# Redesigning a helical minibinder against a YaeQ family protein

The target is a YaeQ family protein from Pseudoalteromonas, and the sequence here may be only one domain of it. The binder is an 81-residue helical minibinder. Both the structures and the binding outcomes below are computed from predicted models; nothing was measured in a lab.

Target sequence: MNKPFVFKARIKVADLFHHSHHEEAFTTAMLAKESSEHFAMKLLGICALSYDKPAKWSKVAKKYWPDVWLEDDNEQVEVALFIGALEVDEIIKYEKLYAKVVVLCIDGEHWFEERRAQLQFIESFSVFNIPSSFITELCEMLTRSLHWDVIFETSAISVTDGEHYIRAQVTKLI

Starting binder: NLFTLERLARYYASHGGDEALFEFLYSSALDEIERNGKIDVAFLFAKSLLEANPDSSSFSSADKRKIIDLIFKIVKKARKR

Predicted structure:
């Protein structure tokens, strides 16, 4: 608990939606207040945003900063990805700060439907939903030296570590 | 060629679990990619295989790993980031 939990990751990605493939190799730690679920989602977000150029992510907890982001050629945030069910006021604030905002949530259909009227007209805003059962299984595949194969489809994600294989539908809520 | 690959993928989905047919489709996909260098055909074939057998109903865990390995072999012949 007093030491950061550090992961050495080597992840091969086949992105069937963008017709690309890449490998992500890095060492990173779970942040002090970060759950395993949030961290696993962050790994998926890094892989998903890195289809054309490497994404960046926070190595220190920073208030109001995205969990994962892409930069344009001028080192300005082009896409900001946030993990979790955010308050509407936060989303509106982020839409003013960042060109594109993506929210990645776990079992977020109810949270989103209650807020659809407030969120449905925000331009350059997307919400993707992942089943909690998939994230629970993915967390069980977290090891200090992890080797994952990840496949992105239009509406699904598959992950294997050579021993386990998991797959789930990913729903775009907006 | 695309018509032939799609037809084979659908045939395999209908008769899943046939190891000999799977190995034939695998070899045919590799030969097509290596001979013709068709990147878009490679991704279409990989997508067709995955979509035809997305769950355990037609495939064992070992078969799913073979499909994943095939997909990565296919995409490695195509565009790299």
């Amino acid at each position: 608990m007093n030491k950061p939990f550090v992961f050495k990751a080597r992840i091969k990605v086949a992105d069937l939606f963008h017709h690309s493939h890449h490998e992500e190799a890095f060492t990173t730690a779970m942040l002090a207040k970060e759950s395993s679920e949030h961290f696993a989602m962050k790994l998926l977000g890094i892989c998903a945003l890195s289809y054309d150029k490497p994404a960046k992510w926070s190595k220190v907890a920073k208030k109001y900063w995205p969990d994962v982001w892409l930069e344009d050629d001028n080192e300005q945030v082009e896409v900001a990805l946030f993990i979790g069910a955010l308050e509407v006021d936060e989303i509106i604030k982020y839409e003013k700060l960042y060109a594109k905002v993506v929210v990645l949530c776990i079992d977020g259909e109810h949270w989103f439907e209650e807020r659809r009227a407030q969120l449905q007209f925000i331009e350059s805003f997307s919400v993707f939903n992942i089943p909690s059962s998939f994230i629970t299984e993915l967390c069980e595949m977290l090891t200090r030296s992890l080797h994952w194969d990840v496949i992105f489809e239009t509406s699904a994600i598959s992950v294997t570590d050579g021993e386990h294989y998991i797959r789930a539908q990913v729903t775009k809520l907006i | 060629n695309l018509f032939t690959l799609e037809r084979l993928a659908r045939y395999y989905a209908s008769h899943g679990g046939d190891e000999a047919l799977f190995e034939f489709l695998y070899s045919s996909a590799l030969d097509e990619i290596e001979r013709n260098g068709k990147i878009d055909v490679a991704f279409l074939f990989a997508k067709s295989l995955l979509e035809a057998n997305p769950d355990s109903s037609s495939f064992s865990s070992a078969d799913k790993r073979k499909i994943i390995d095939l997909i990565f072999k296919i995409v490695k012949k195509a565009r790299k980031r």

The site is mostly strand, with some loop. One part runs from the target's Lys12 to His21, another covers Asp149 to Glu153, and a third spans Thr160 to Arg167. It mixes greasy patches (Leu16, Ile151), an aromatic ring (Tyr165) and charges of both signs.

The starting binder covers it with helices 3 and 4. Its Phe43 sat on the target's Leu16, His19 and Ser20, and its Phe72 covered Lys12, Val13, Ala14, Asp149 and Ile151. Its Glu51 and Asp69 lay near the target's acidic Glu153 and Asp149. Each variant below is compared with the parent, meaning the best design so far.

## L50K + F72A + R79K + K80M

In the parent, Leu50 on helix 3 rested on the target's Glu153. On helix 4, Phe72 covered the Lys12 to Ala14 stretch plus Asp149 and Ile151, Lys80 lay on His21, and Arg79 only grazed His19 to His21.

The four-substitution variant binds the target worse, probably, so the parent stayed. The variant's binding pose was too uncertain to read new contacts from. One plausible reason is that F72A gave up a large hydrophobic surface, but the substitutions came together and none can be singled out.

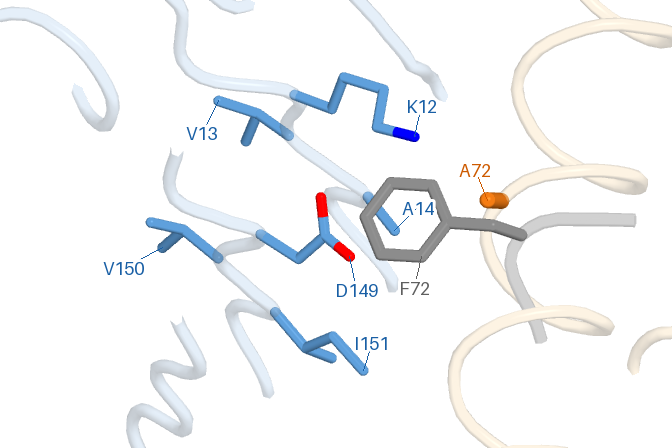
Close-up of F72A laid onto the parent's pose, with the old side chain gray, the new one orange and target residues Lys12, Val13, Ala14, Asp149, Val150 and Ile151 blue. Each close-up shows one of several predicted models, with close polar atoms joined by dashes; only those that persist from model to model count as bonds in the text.

## R65A + F72V

Arg65, on helix 4, made only slight contact with the target's Gly162. Phe72 was again the broad contact described above.

R65A + F72V vs. the parent: weaker, by prediction. The parent was kept. Again no dependable pose came with the variant, so the contacts don't explain the result or divide it between the two positions.

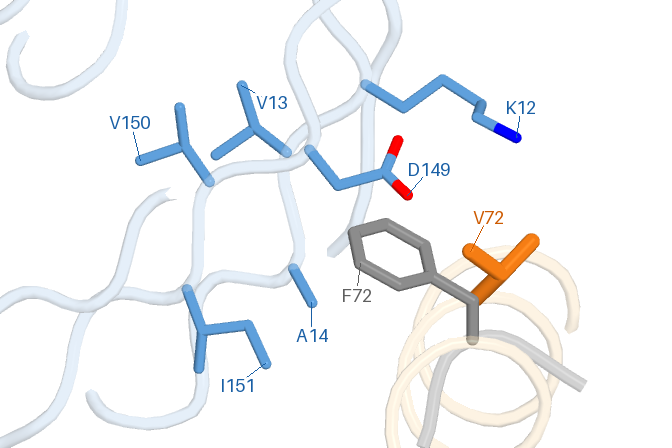
Close-up of F72V laid onto the parent's pose, with target residues Lys12, Val13, Ala14, Asp149, Val150 and Ile151.

## L50K + K64I + A78P + K80R

Leu50 contacted the target's Glu153, Lys64 lay along Tyr165, Lys80 sat on His21, and Ala78 just reached His21.

Predicted affinity after these four substitutions stood below that of the parent, which remained in place. The new interface could not be modelled with confidence. A78P may have contributed, since proline tends to disrupt a helix, but this set cannot isolate it.

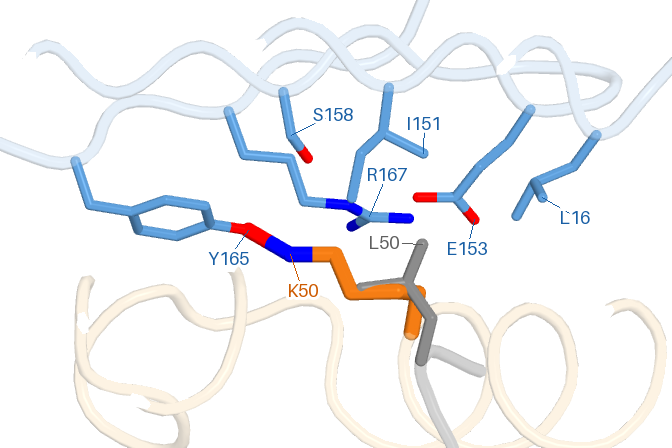
Close-up of L50K, with target residues Leu16, Ile151, Glu153, Ser158, Tyr165 and Arg167.

## N53M + K76A

Asn53 on helix 3 had no lasting contact with the target, and Lys76 on helix 4 only brushed His21.

With this change to the binder, the predicted outcome for binding was an improvement, and both substitutions were carried forward. Met53 now lay against the target's Tyr165, while Ala76 still touched His21 lightly. The binder's Asp40 also gained a hydrogen bond to His19. Methionine's flexible, greasy side chain probably suits an aromatic ring better than asparagine does, though K76A was not tested separately.

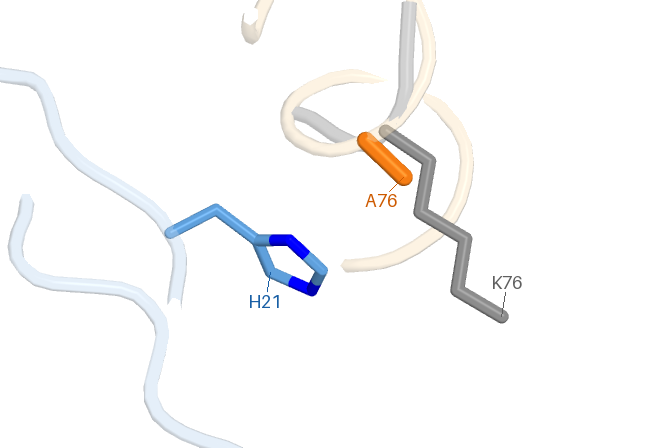
Close-up of K76A, with target residue His21.

## D55E + K64R + R65A

Asp55 made no steady contact. Lys64 lay against the target's Tyr165, and the side chain of Arg65 hydrogen-bonded to the backbone of Gly162.

The variant's predicted binding outperformed the parent's, and all three substitutions were kept. Arg64 stayed on Tyr165 and added a side-chain hydrogen bond to the backbone of Glu163. Ala65 lost its predecessor's contact, and Glu55 lightly touched Tyr165 and Arg167. Nearby, the binder's Glu51 formed a salt bridge with Arg167, while Asp40 lost its bond to His19. The new polar contacts may have outweighed the losses, but the shares are unknown.

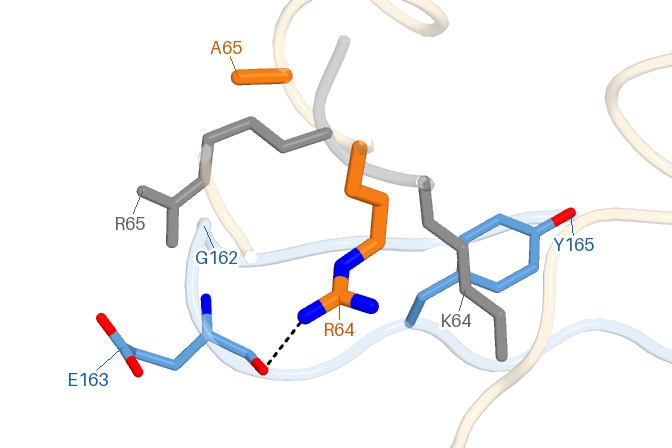
Close-up of K64R and R65A, with target residues Gly162, Glu163 and Tyr165.

## S61N + K73N

Ser61, at the start of helix 4, skimmed the target's Gly162 and Glu163. Lys73 had no lasting target contact.

It would seem that S61N + K73N left predicted affinity lower, so neither was kept. Asn61 lightly touched Glu163 and His164, and Asn73 still touched nothing steadily. Away from the edits, the binder's Glu51 lost its salt bridge with Arg167 and ended up near the like-charged Glu153. That swap could account for the decline, although its link to either substitution is unclear.

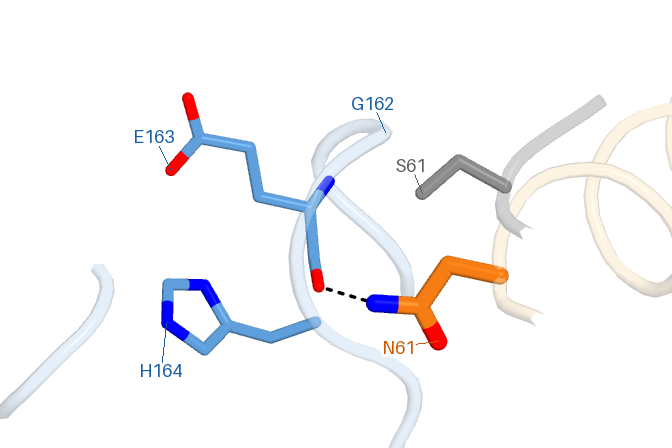
Close-up of S61N, with target residues Gly162, Glu163 and His164.

## P54L + I68T

Pro54 on helix 3 grazed the target's Tyr165. Ile68 on helix 4 sat on Asp149 and Thr160.

The P54L + I68T variant binds the target better, probably, and it became the parent. The pose shifted: Leu54 now lay on the target's Arg167, and Thr68 contacted Asp149, Ile151 and Thr160. The binder's Lys47 gained a side-chain hydrogen bond to the backbone of Leu16, and Asp40 regained its bond to His19. Threonine, small and partly polar, plausibly suits that mixed patch, but the shift blurs each substitution's share.

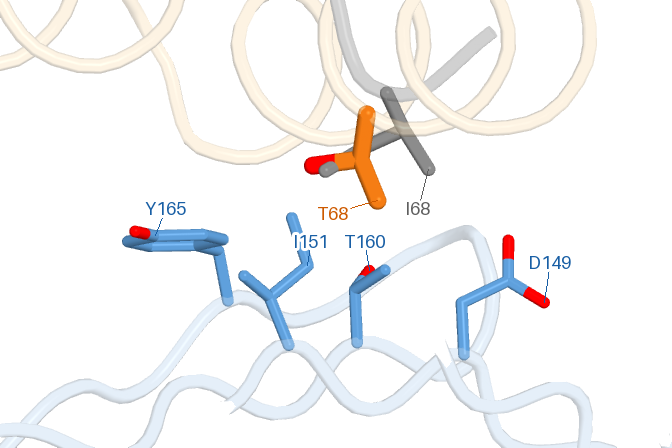
Close-up of I68T, with target residues Asp149, Ile151, Thr160 and Tyr165.

## R79K

Arg79, near the end of helix 4, had only faint contact with the target's His21.

R79K vs. the parent: equivalent, by prediction. The arginine stayed. Lys79 had no steady target contact. The substitution kept the positive charge and gave up very little, which probably explains the flat result.

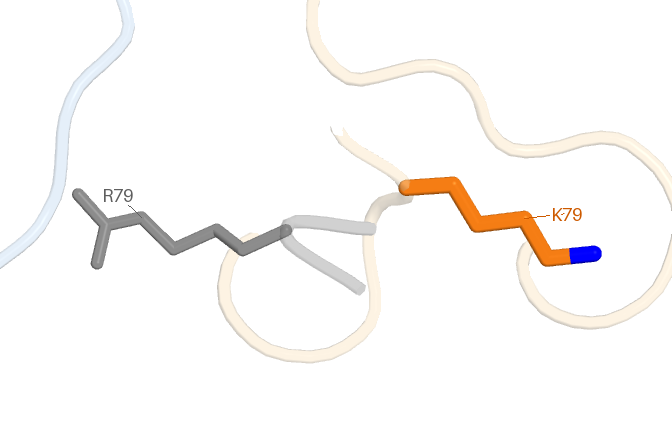
Close-up of R79K, with the old binder laid onto the new pose and no target residue close enough to be drawn.

## I33V + S61N + D69T

Ile33 on helix 2 did not touch the target. Ser61 rested on His164, while Asp69 formed a salt bridge with the target's Lys12 despite lying near the like-charged Asp149.

Predicted affinity after I33V + S61N + D69T stood below that of the parent, and none of the three was adopted. Asn61 moved onto Tyr165, and Thr69 barely touched Asp149. Threonine has no charge to pair with Lys12, so the lost salt bridge is a likely factor, though not an isolated one.

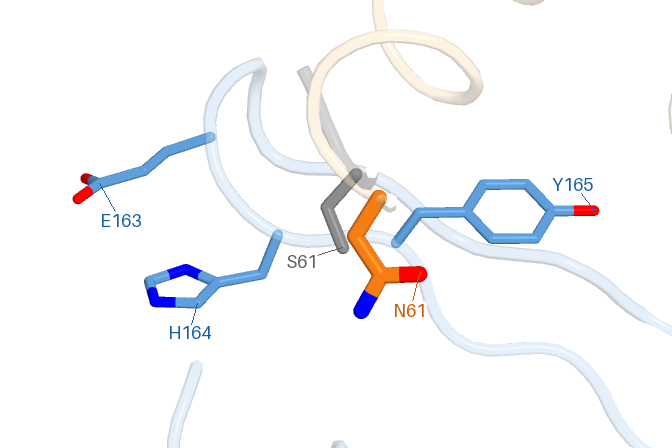
Close-up of S61N, with target residues Glu163, His164 and Tyr165.

## F43L

Phe43 on helix 3 packed against the target's Leu16, His19 and Ser20. It was the only position altered here.

With this change to the binder, the predicted outcome for binding was a steep decline, and Phe43 was retained. Leu43 still reached Leu16 and His19 but lost Ser20, and the neighboring Lys47 lost its hydrogen bonds to Leu16's backbone and to His19. Leucine is smaller and has no aromatic ring, so it probably fills this patch less well.

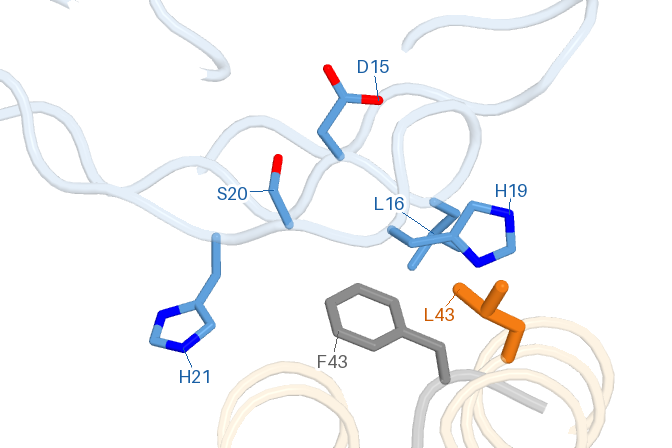
Close-up of F43L, with target residues Asp15, Leu16, His19, Ser20 and His21.

## F72V

Phe72 now covered the target's Lys12, Val13, Ala14, His21, Asp149 and Ile151. This time it was replaced on its own.

The F72V variant's predicted binding outperformed the parent's, and Val72 was carried forward. Valine touched only Lys12 and Asp149. Elsewhere, the binder's Leu50 came to rest on Ile151, Ala65 on Glu163, and Ser61's side chain hydrogen-bonded to the backbone of Tyr165. The smaller side chain may have let its neighbors settle closer. The same substitution had fared worse alongside R65A in an earlier parent, so its effect may depend on context.

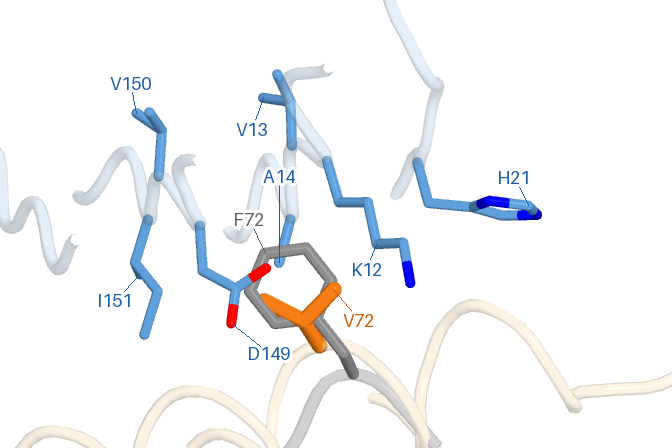
Close-up of F72V, with target residues Lys12, Val13, Ala14, His21, Asp149, Val150 and Ile151.

## K47I + L50I + D69G + A76R

Lys47 contacted the target's Leu16 and hydrogen-bonded to His19. Leu50 sat on Ile151 and Glu153, Asp69 lay near Asp149, and Ala76 rested on His21.

It would seem that this combination left predicted affinity lower, and the parent was unchanged. Ile47 only skimmed Leu16, Ile50 kept both of its contacts, and Gly69 grazed Asp149 and Thr160. Arg76 gained a salt bridge with the target's Glu23. That gain evidently did not compensate; losing Lys47's hydrogen bond is one possible reason.

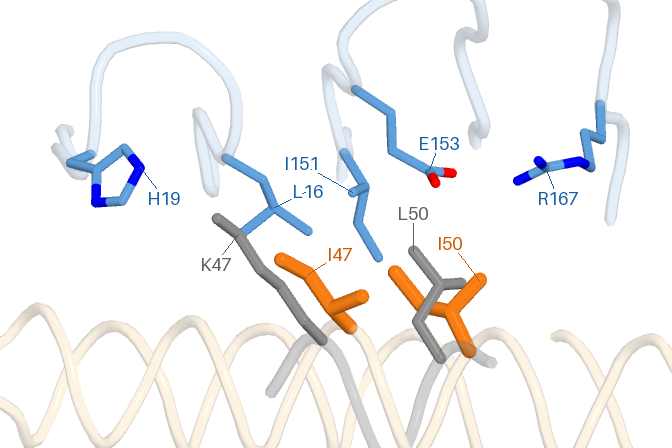
Close-up of L50I and K47I, with target residues Leu16, His19, Ile151, Glu153 and Arg167.

## F43M + A65L

Phe43 still covered Leu16, His19 and Ser20, and Ala65 sat on the target's Gly162 and Glu163.

The F43M + A65L variant binds the target far worse, probably, so both original residues stayed. Met43 touched the same three residues, and Leu65 added His164. However, Leu50 lost Ile151, and Ser61 lost its hydrogen bond to Tyr165's backbone. Methionine lacks the aromatic ring, which agrees with the F43L result, but the bulkier Leu65 may share the blame.

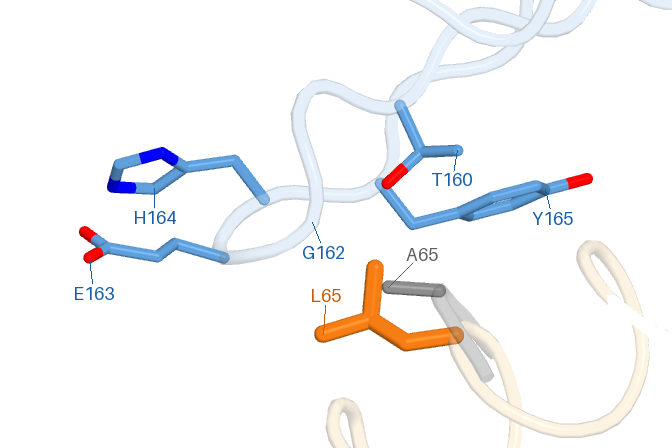
Close-up of A65L, with target residues Thr160, Gly162, Glu163, His164 and Tyr165.

## S61N + A62K + I67M + R79L

Ser61 hydrogen-bonded to the backbone of Tyr165, Ala62 brushed Glu163, and neither Ile67 nor Arg79 had a steady target contact.

The four substitutions vs. the parent: stronger, by prediction. All were carried forward. Lys62 formed a salt bridge with the target's Glu163, and Leu79 packed against Ser20 and His21. Asn61 kept only light contacts, and Met67 still touched nothing steadily. The opposite charges at Lys62 and Glu163 offer a sensible partial explanation, but no substitution was tested alone.

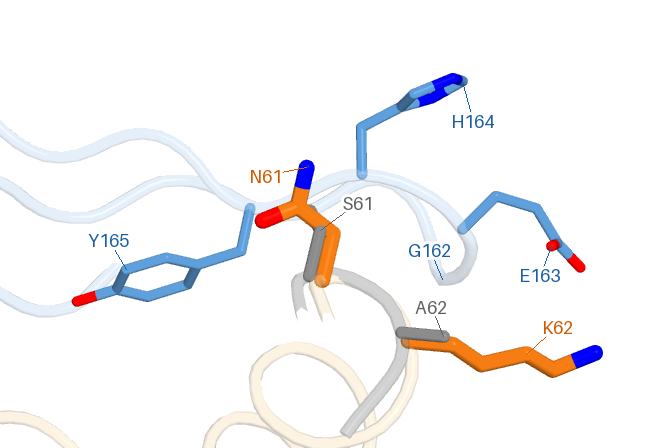
Close-up of S61N and A62K, with target residues Gly162, Glu163, His164 and Tyr165.

## K73N + I74A

Lys73 lay near the target's like-charged Lys12, and Ile74 had no steady contact with the target.

Predicted affinity after K73N + I74A stood far below that of the parent, and neither was accepted. Asn73 did gain a hydrogen bond to Lys12, so the local contacts don't explain the drop. Farther away, Lys47 lost Leu16 and His19, and Val72 lost Asp149. Cutting Ile74 down to alanine may have weakened packing within the binder itself, though that is only an inference.

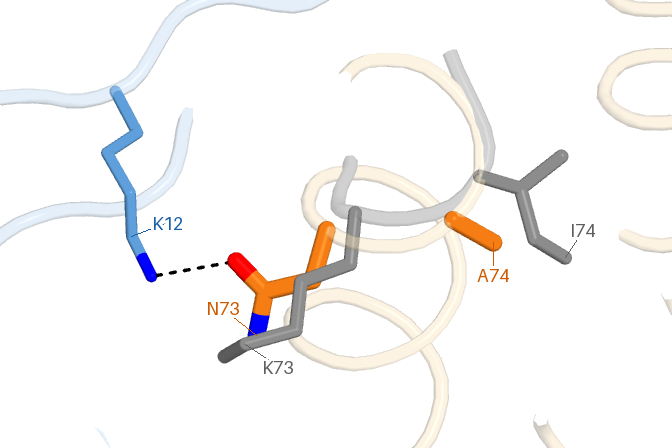
Close-up of K73N and I74A, with target residue Lys12.

## The best design

The best design overall is the S61N + A62K + I67M + R79L variant, with every earlier accepted substitution included. It is predicted to bind far better than the starting binder.

Final binder: NLFTLERLARYYASHGGDEALFEFLYSSALDEIERNGKIDVAFLFAKSLLEAMLESSSFSNKDRAKMTDLIVKIVAKALKR

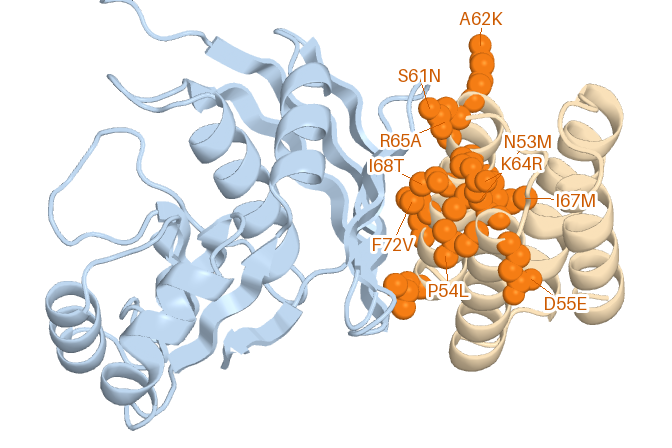
The whole final complex, with the target pale blue, the binder pale orange and the side chains that differ from the start shown as orange spheres.

## What this target wants from a binder

The predictions most clearly favor an aromatic residue at position 43, against the target's Leu16, His19 and Ser20. Leucine alone was much worse there, and methionine fared badly in a pair. Lys47 beside it looks worth keeping for its polar contact with His19.

Along the rest of helix 3, they favor hydrophobic side chains: leucine at 50, methionine at 53 near Tyr165, and leucine at 54 on Arg167. Lysine at 50 appeared only in weaker combinations.

On helix 4, they favor lysine at 62 to pair with Glu163, arginine at 64 against Tyr165, a small residue at 65, and threonine at 68. Valine at 72 was better than phenylalanine in a later parent, so more contact is not always better. Leucine at 79 suits Ser20 and His21, with support only from a combination.

The predictions advise against removing Asp69, which can pair with Lys12 despite its acidic neighbor, and against changing Lys73 and Ile74 together. Those warnings rest on grouped substitutions and deserve single tests.